The target is the anti-sigma factor antagonist from Moorellaceae.

Target sequence: MLAISITKGDYGRCLNLKGELDMETLATLEQAAEVQEGERQLKINLAGVSFIDSTGLRGLLEIQRRWSMKGGEVRVINPCPEIAEVFRLVGMEELLDYSDQSKVTGGEY

Starting binder sequence: PTPEEKEARKERLRKQFNAYLNIIAFATDQLTDAIENGESREVIMDAAQRLWDAIKKHGQIGVALAEAIFNS

A model of the two together, with the target as the first chain:
């Protein structure tokens, strides 16, 4: 199950996801993430996402590719620690916006 | 915990277990691509480390699943 609510701004929108992102739910995200004329930024808020599998990850990469082709960008925010670890394991951490991750210890290495 | 809670936990662990199998496949492809592209030693070793970390996590989830089955 995946529910999406949308917060719209002047230059793009934020998709607020709740549930799980997998093969059964990816189409819902892809429809909500379609590039609209004039939009330059898509934020994908994972605060309500409990799990994501590799199908969901590949879908995020395809969404990023489509936005990039139109001159836009995709940022992923608020992943839980388990999901952030998955992004790291597959080398997708550059999509993550760490501005809200000030409590991360250990500093840069 | 209730029988419903125990079943929900086992179902979650089964999904996590299967998801990490695909994470391993993803990490394997990244390592293979790095080698085929002639990437630096550091890039190849990092991809190999990420693959190893994914395999370790998969195994940890498997142990948790087994424990959940026997403690249900």
């Amino acid at each position: 199950m995946l529910a999406i609510s949308i917060t719209k701004g002047d230059y793009g929108r934020c998709l607020n996801l709740k549930g799980e992102l997998d093969m059964e739910t990816l189409a819902t995200l892809e429809q909500a993430a379609e590039v609209q004329e004039g939009e330059r930024q898509l934020k994908i808020n994972l605060a309500g996402v409990s799990f994501i599998d590799s199908t969901g990850l590949r879908g995020l990469l395809e969404i990023q590719r489509r936005w990039s082709m139109k001159g836009g960008e995709v940022r992923v925010i608020n992943p839980c620690p388990e999901i952030a670890e998955v992004f790291r394991l597959v080398g997708m951490e550059e999509l993550l916006d760490y501005s809200d991750q000030s409590k991360v210890t250990g500093g840069e290495y | 915990p209730t029988p419903e809670e125990k079943e929900a936990r086992k179902e979650r662990l089964r999904k996590q277990f299967n998801a990490y199998l695909n994470i391993i496949a993803f990490a394997t492809d990244q390592l293979t691509d790095a080698i085929e592209n002639g990437e630096s030693r550091e890039v190849i070793m990092d991809a190999a480390q990420r693959l190893w970390d994914a395999i370790k996590k998969h195994g940890q989830i498997g142990v948790a699943l087994a424990e959940a089955i026997f403690n249900s």

All structures and binding outcomes here come from computation, not from measurement.

## Mutant 1: I23T

I23T puts a smaller, polar side chain on the binder's first helix, where isoleucine rests against target V86 and V90. The mutant ranks lower than the starting design, which remains the current lead. No reliable pose emerges, but a likely reason is that threonine covers less of the two valines and brings a hydroxyl to a nonpolar surface.

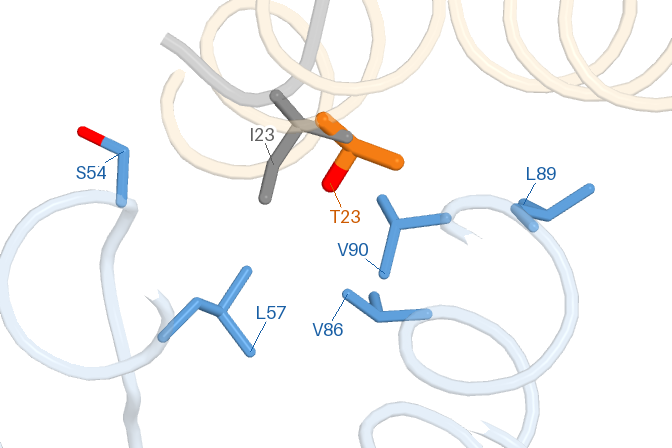
Binder I23T with target S54, L57, V86, L89 and V90, with the old side chain in gray, the new one in orange and target residues in blue. Each close-up shows one of several predicted models, with close polar atoms joined by dashes; the text follows the consensus of the predictions, so the two can differ.

## Mutant 2: R50H

On the binder's second helix, R50 lies against target L89. With R50H, computed binding goes down, and the substitution is dropped. The binder's placement becomes uncertain. Histidine may be too short and rigid to reach the leucine as arginine does.

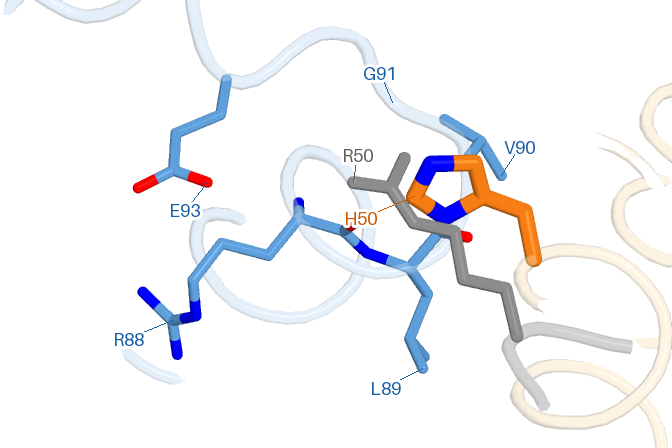
Binder R50H with target R88, L89, V90, G91 and E93.

## Mutant 3: N22P

N22P replaces a first-helix residue that only grazes target S54. This mutant is predicted to bind worse and has no dependable pose, so N22 stays. Losing so slight a contact explains little. Proline lacks the backbone hydrogen-bond donor that a helix uses, and at this position it may distort the binding face.

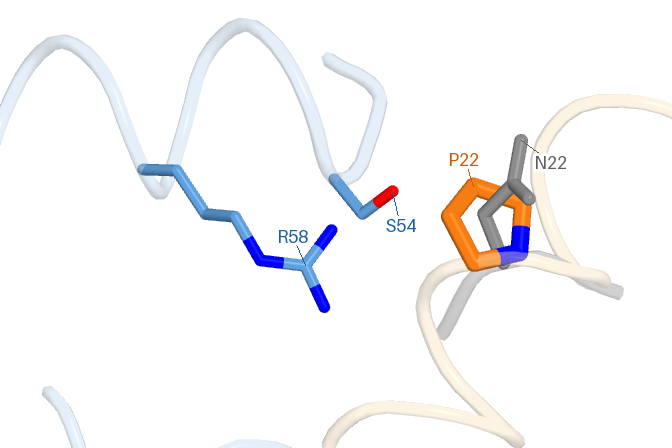
Binder N22P, laid onto the earlier design's pose, with target S54 and R58.

## Mutant 4: I23M

I23M exchanges the binder isoleucine on target V86 and V90 for a longer, unbranched side chain. The result is a poorer predicted binder, and I23 is retained. The modelled complex is too uncertain to assign contacts. Since both methionine and threonine lose ground, the site probably depends on shape as well as nonpolar character.

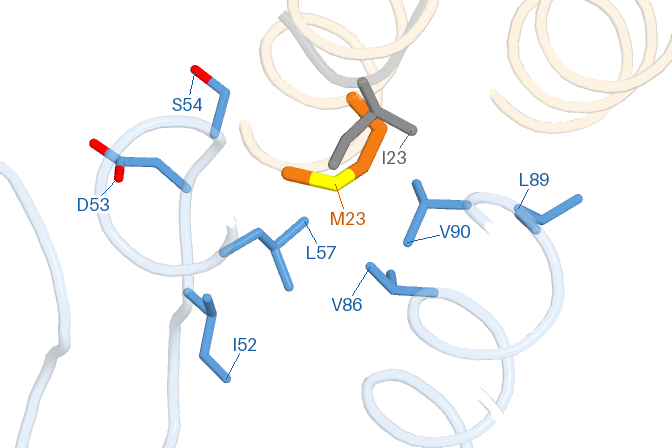
Binder I23M with target residues including S54, L57, V86 and V90.

## Mutant 5: R12H and A27I

Both substitutions are on the binder's first helix. R12H replaces an arginine with no consistent target contact, and A27I enlarges an alanine that just brushes target L89. The mutant ranks far higher and becomes the current lead, carrying both forward.

Binder H12 hydrogen-bonds to target E82, and I27 sits against target L89 and V90. Elsewhere, binder D29 gains a salt bridge to target R58 and R50 reaches target G91, while Q16 leaves target F51. Isoleucine plausibly fills space that alanine leaves empty, but this mutant cannot separate the contributions of the two substitutions.

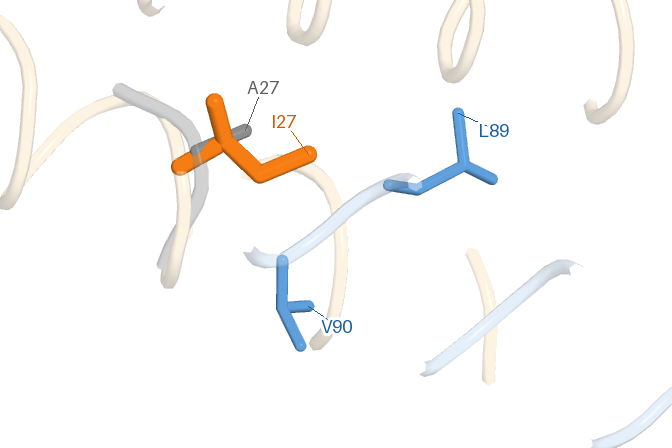
Binder A27I with target L89 and V90.

## Mutant 6: R50H with H12 and I27

R50H is now made in the current lead, where the arginine contacts target L89 and G91 and hydrogen-bonds to the L89 backbone. Computed binding goes down sharply, and R50 is kept. As before, no reliable pose is found. Histidine probably cannot span the distance to the target backbone.

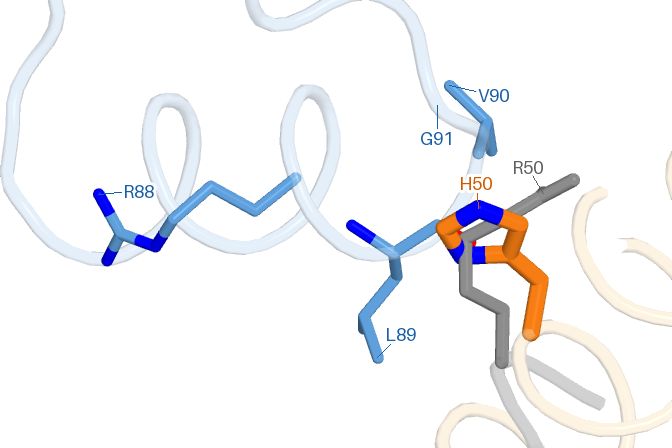
Binder R50H with target R88, L89, V90 and G91.

## Mutant 7: R50W

R50W puts a bulky aromatic side chain in place of the same arginine, beside target L89 and G91. The mutant is predicted to bind far worse and is set aside.

W50 rests on target V90, and the pose shifts. Binder N22 picks up target D53, and I23 gains target L89 and V90. However, binder K15 loses its salt bridge to target E20, and both K15 and A19 leave target F51. The ring seems to fit only at the expense of contacts at the other end of the interface.

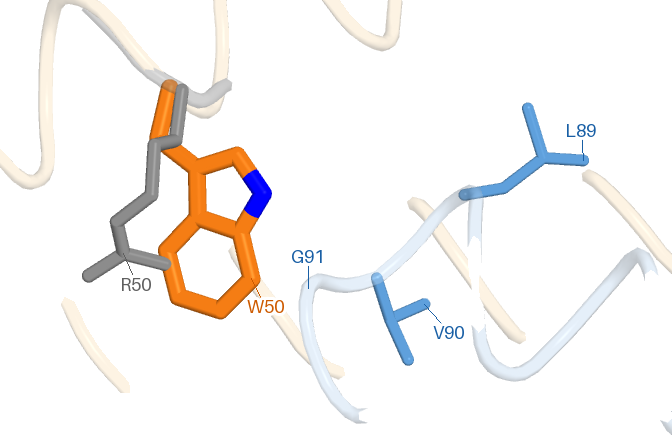
Binder R50W with target L89, V90 and G91, the old binder laid onto the new pose.

## Mutant 8: Q30T

Q30, on the binder's first helix, hydrogen-bonds to the backbone of target V90. Shortening it with Q30T gives a poorer predicted binder, so the current lead stands. T30 makes no lasting target contact, and binder R50 comes away from target G91. Threonine can form hydrogen bonds but apparently lacks the reach for this one.

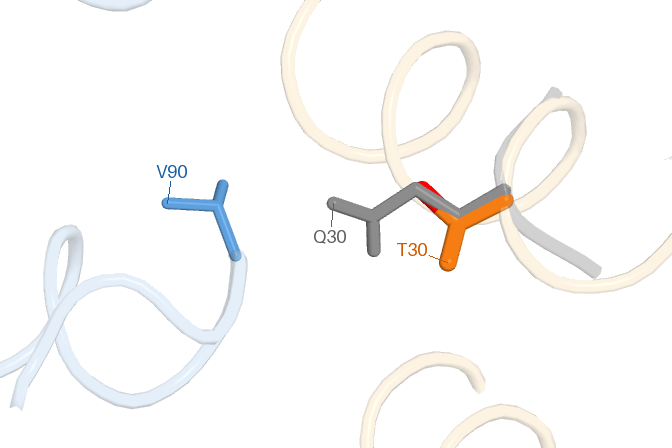
Binder Q30T with target V90.

## Mutant 9: Q30L

Q30L replaces the amide that bonds to the target V90 backbone with a nonpolar side chain of similar size. The mutant ranks far lower, and Q30 stays.

L30 makes only glancing contact with V90. Binder R50 trades its bond to the target L89 backbone for one to the R88 backbone and a salt bridge with target E93, while binder H12 loses its bond to target E82. Together with Q30T, this suggests that the position needs both length and a polar tip.

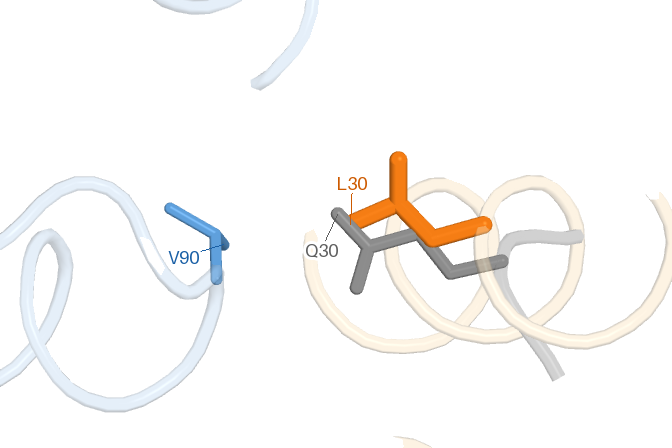
Binder Q30L with target V90.

## Mutant 10: R50K

R50K keeps the positive charge of the binder arginine that touches target L89 and G91 and bonds to the L89 backbone. Computed binding goes down, leaving the current lead in place. Lysine still lies against L89, but the hydrogen bond and the G91 contact are gone. Taken with histidine and tryptophan, this points to a need for arginine's long reach and guanidinium group, beyond charge alone.

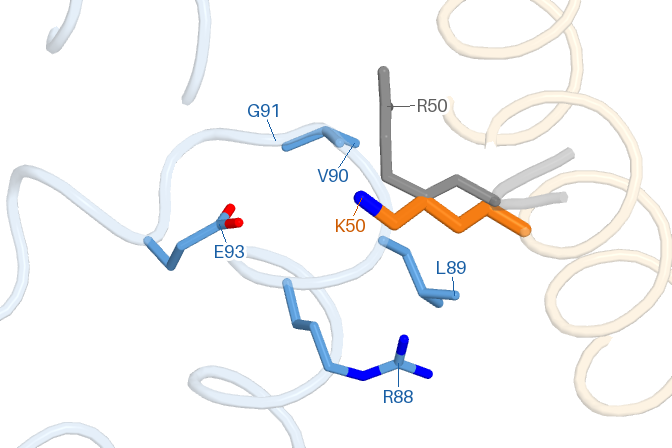
Binder R50K with target R88, L89, V90, G91 and E93.

## Mutant 11: I27T

Binder I27 covers target L89 and V90, and I27T makes it smaller and more polar. The mutant is predicted to bind worse, so isoleucine is retained. T27 touches only V90. Binder Q30 gains packing against that valine, but A54 loses target L89. Poorer burial of the leucine is a likely cause, which supports a role for I27 in its own right.

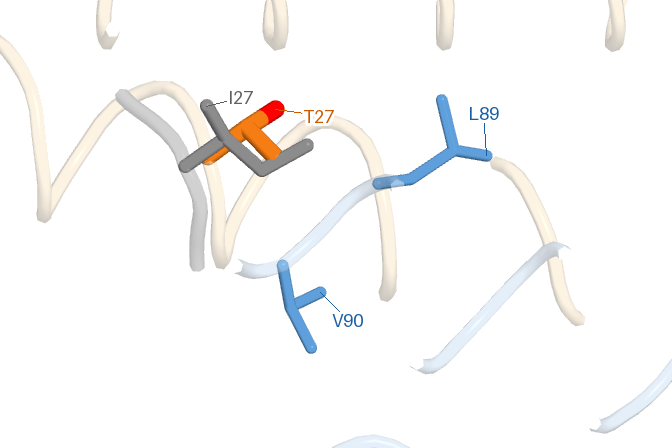
Binder I27T with target L89 and V90.

## Mutant 12: F26M

F26M swaps a rigid ring for a flexible chain on the binder's first helix, where phenylalanine lies against target R58 and V90. Computed binding goes up, and this mutant becomes the current lead.

M26 keeps both contacts and adds target S54 and L57. Methionine probably follows this surface more closely than the flat ring can. The gain comes even though this model lacks the bond from binder H12 to target E82 and the salt bridge from binder D29 to target R58.

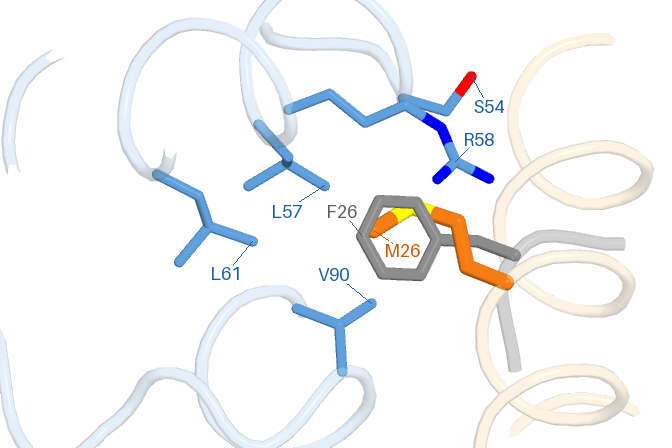
Binder F26M with target S54, L57, R58, L61 and V90.

## Mutant 13: M26E

M26E places a negative charge where the binder's methionine meets target S54, L57, R58 and V90. It ranks lower, and M26 is kept. E26 only skims R58 and forms no salt bridge with it. Target V90 also loses binder I27 while gaining I23. Despite the nearby arginine, the site appears to favor a nonpolar side chain, perhaps because a carboxylate is costly to remove from water.

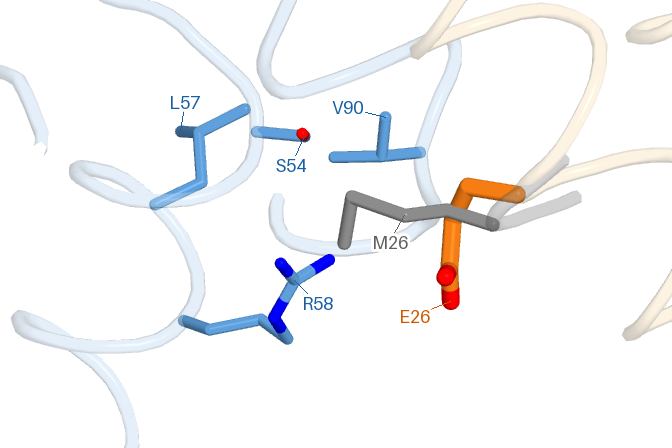
Binder M26E with target S54, L57, R58 and V90.

## Mutant 14: L21P

L21P introduces proline into the binder's first helix, at a position with no persistent target contact. The mutant is a better predicted binder and takes over as the current lead. P21 has no persistent contact either, so the contacts do not explain the gain. A subtle change in helix shape is possible, but the opposite result for N22P argues against any general benefit from proline.

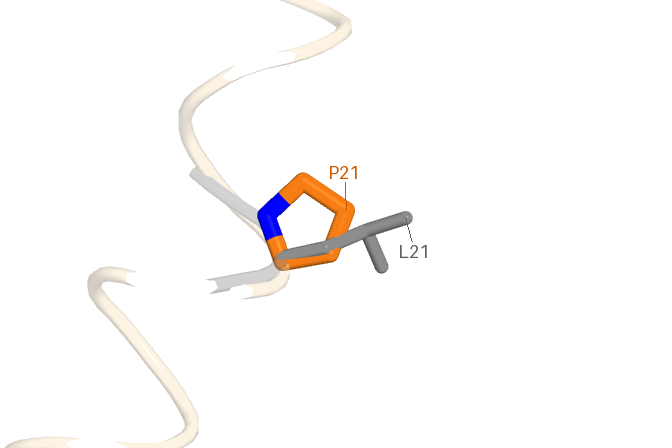
Binder L21P, with no target residue close enough to be drawn.

## Mutant 15: Q16K and A19N

On the first helix, Q16K changes a binder residue resting on target E82, and A19N changes one resting on target F51. Computed binding goes down steeply, and neither is carried forward.

There is no trustworthy pose to interpret. Asparagine may be too large and polar for the space beside the phenyl ring, and any attraction between lysine and E82 seems insufficient to offset the loss. Either substitution, or both, could be responsible.

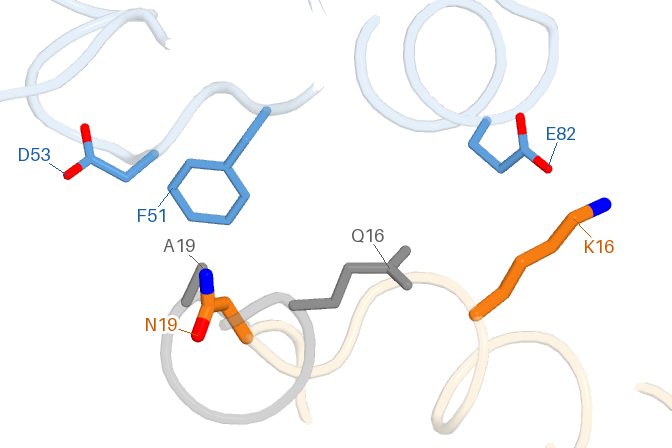
Binder A19N and Q16K with target F51, D53 and E82.

## Mutant 16: Y20F and D53L

Y20F removes the hydroxyl from a first-helix tyrosine that contacts target L89. D53L removes the binder's second-helix aspartate, which forms a salt bridge with target R88. The mutant ranks about the same, and the current lead is unchanged.

F20 lies against target V86 and L89, while L53 scarcely reaches L89. Binder K57 gains packing and a salt bridge with target E85, and R50 regains target G91. The new contacts may compensate for the lost salt bridge, though the separate effects are unknown.

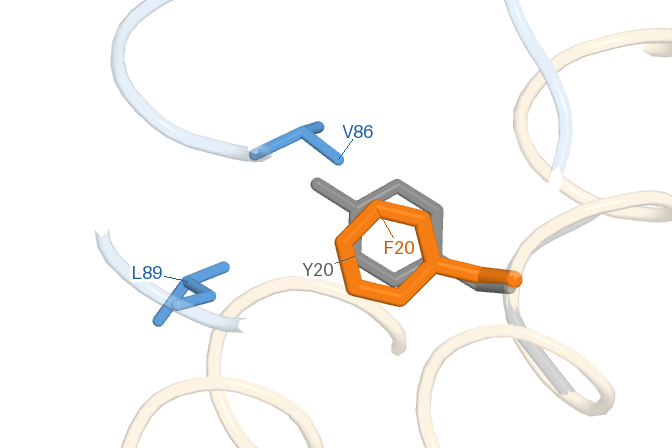
Binder Y20F with target V86 and L89.

## Mutant 17: H12L and I23L

H12L replaces the binder histidine that, in the current lead, again hydrogen-bonds to target E82. I23L moves the branch point of the side chain on target V86. Predicted binding is essentially unchanged, and neither is adopted.

L12 settles against target F51, and L23 touches target S54, V86 and V90, while binder M26 loses target L57. New packing may balance the lost contacts. Unlike threonine or methionine, leucine is both branched and nonpolar, which could explain why position 23 accepts it in this pairing.

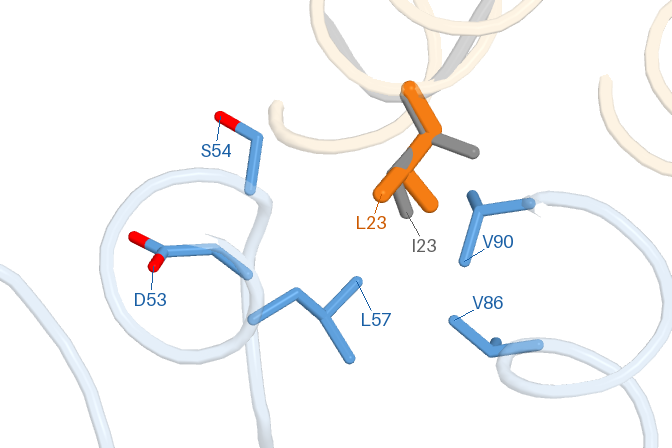
Binder I23L with target D53, S54, L57, V86 and V90.

## The final design

The best design overall is mutant 14, which carries R12H, L21P, F26M and A27I. It is predicted to bind far better than the starting design, and its interface is modelled with confidence.

Final binder sequence: PTPEEKEARKEHLRKQFNAYPNIIAMITDQLTDAIENGESREVIMDAAQRLWDAIKKHGQIGVALAEAIFNS

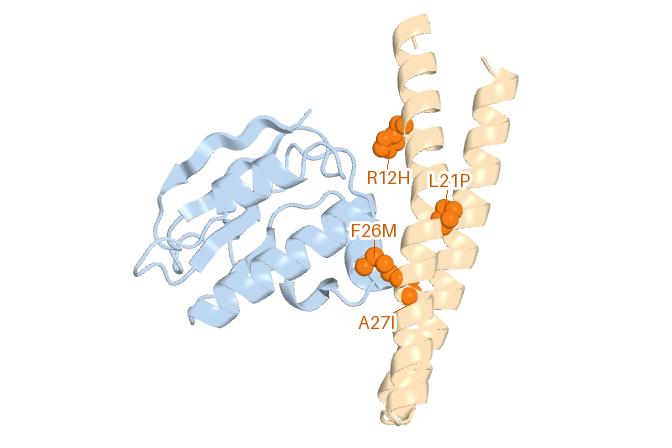
The whole final complex, with the target in pale blue, the binder in pale orange and the side chains that differ from the start as orange spheres.

## What this target wants from a binder

The predictions favor nonpolar cover over target V86, L89 and V90, supplied by binder Y20, I23, M26, I27 and A54. Branched nonpolar side chains suit positions 23 and 27. At position 26, flexible methionine, which also reaches target S54, L57 and R58, ranks above phenylalanine and glutamate.

Beside that patch, they favor long polar side chains that bond to the target backbone: binder Q30 to V90 and binder R50 to L89. Every replacement tried at these two positions ranks lower. At the other end, the final design keeps binder K15 paired with target E20, Q16 on target E82 and small A19 against target F51. Binder positions 12, 20 and 53 look more tolerant, though only paired substitutions support this, and the benefit of P21 remains unexplained.

The predictions disfavor threonine at binder positions 23, 27 and 30, methionine at 23, glutamate at 26, leucine at 30, proline at 22, and Q16K combined with A19N. At position 50, neither a ring nor lysine's charge stands in for arginine.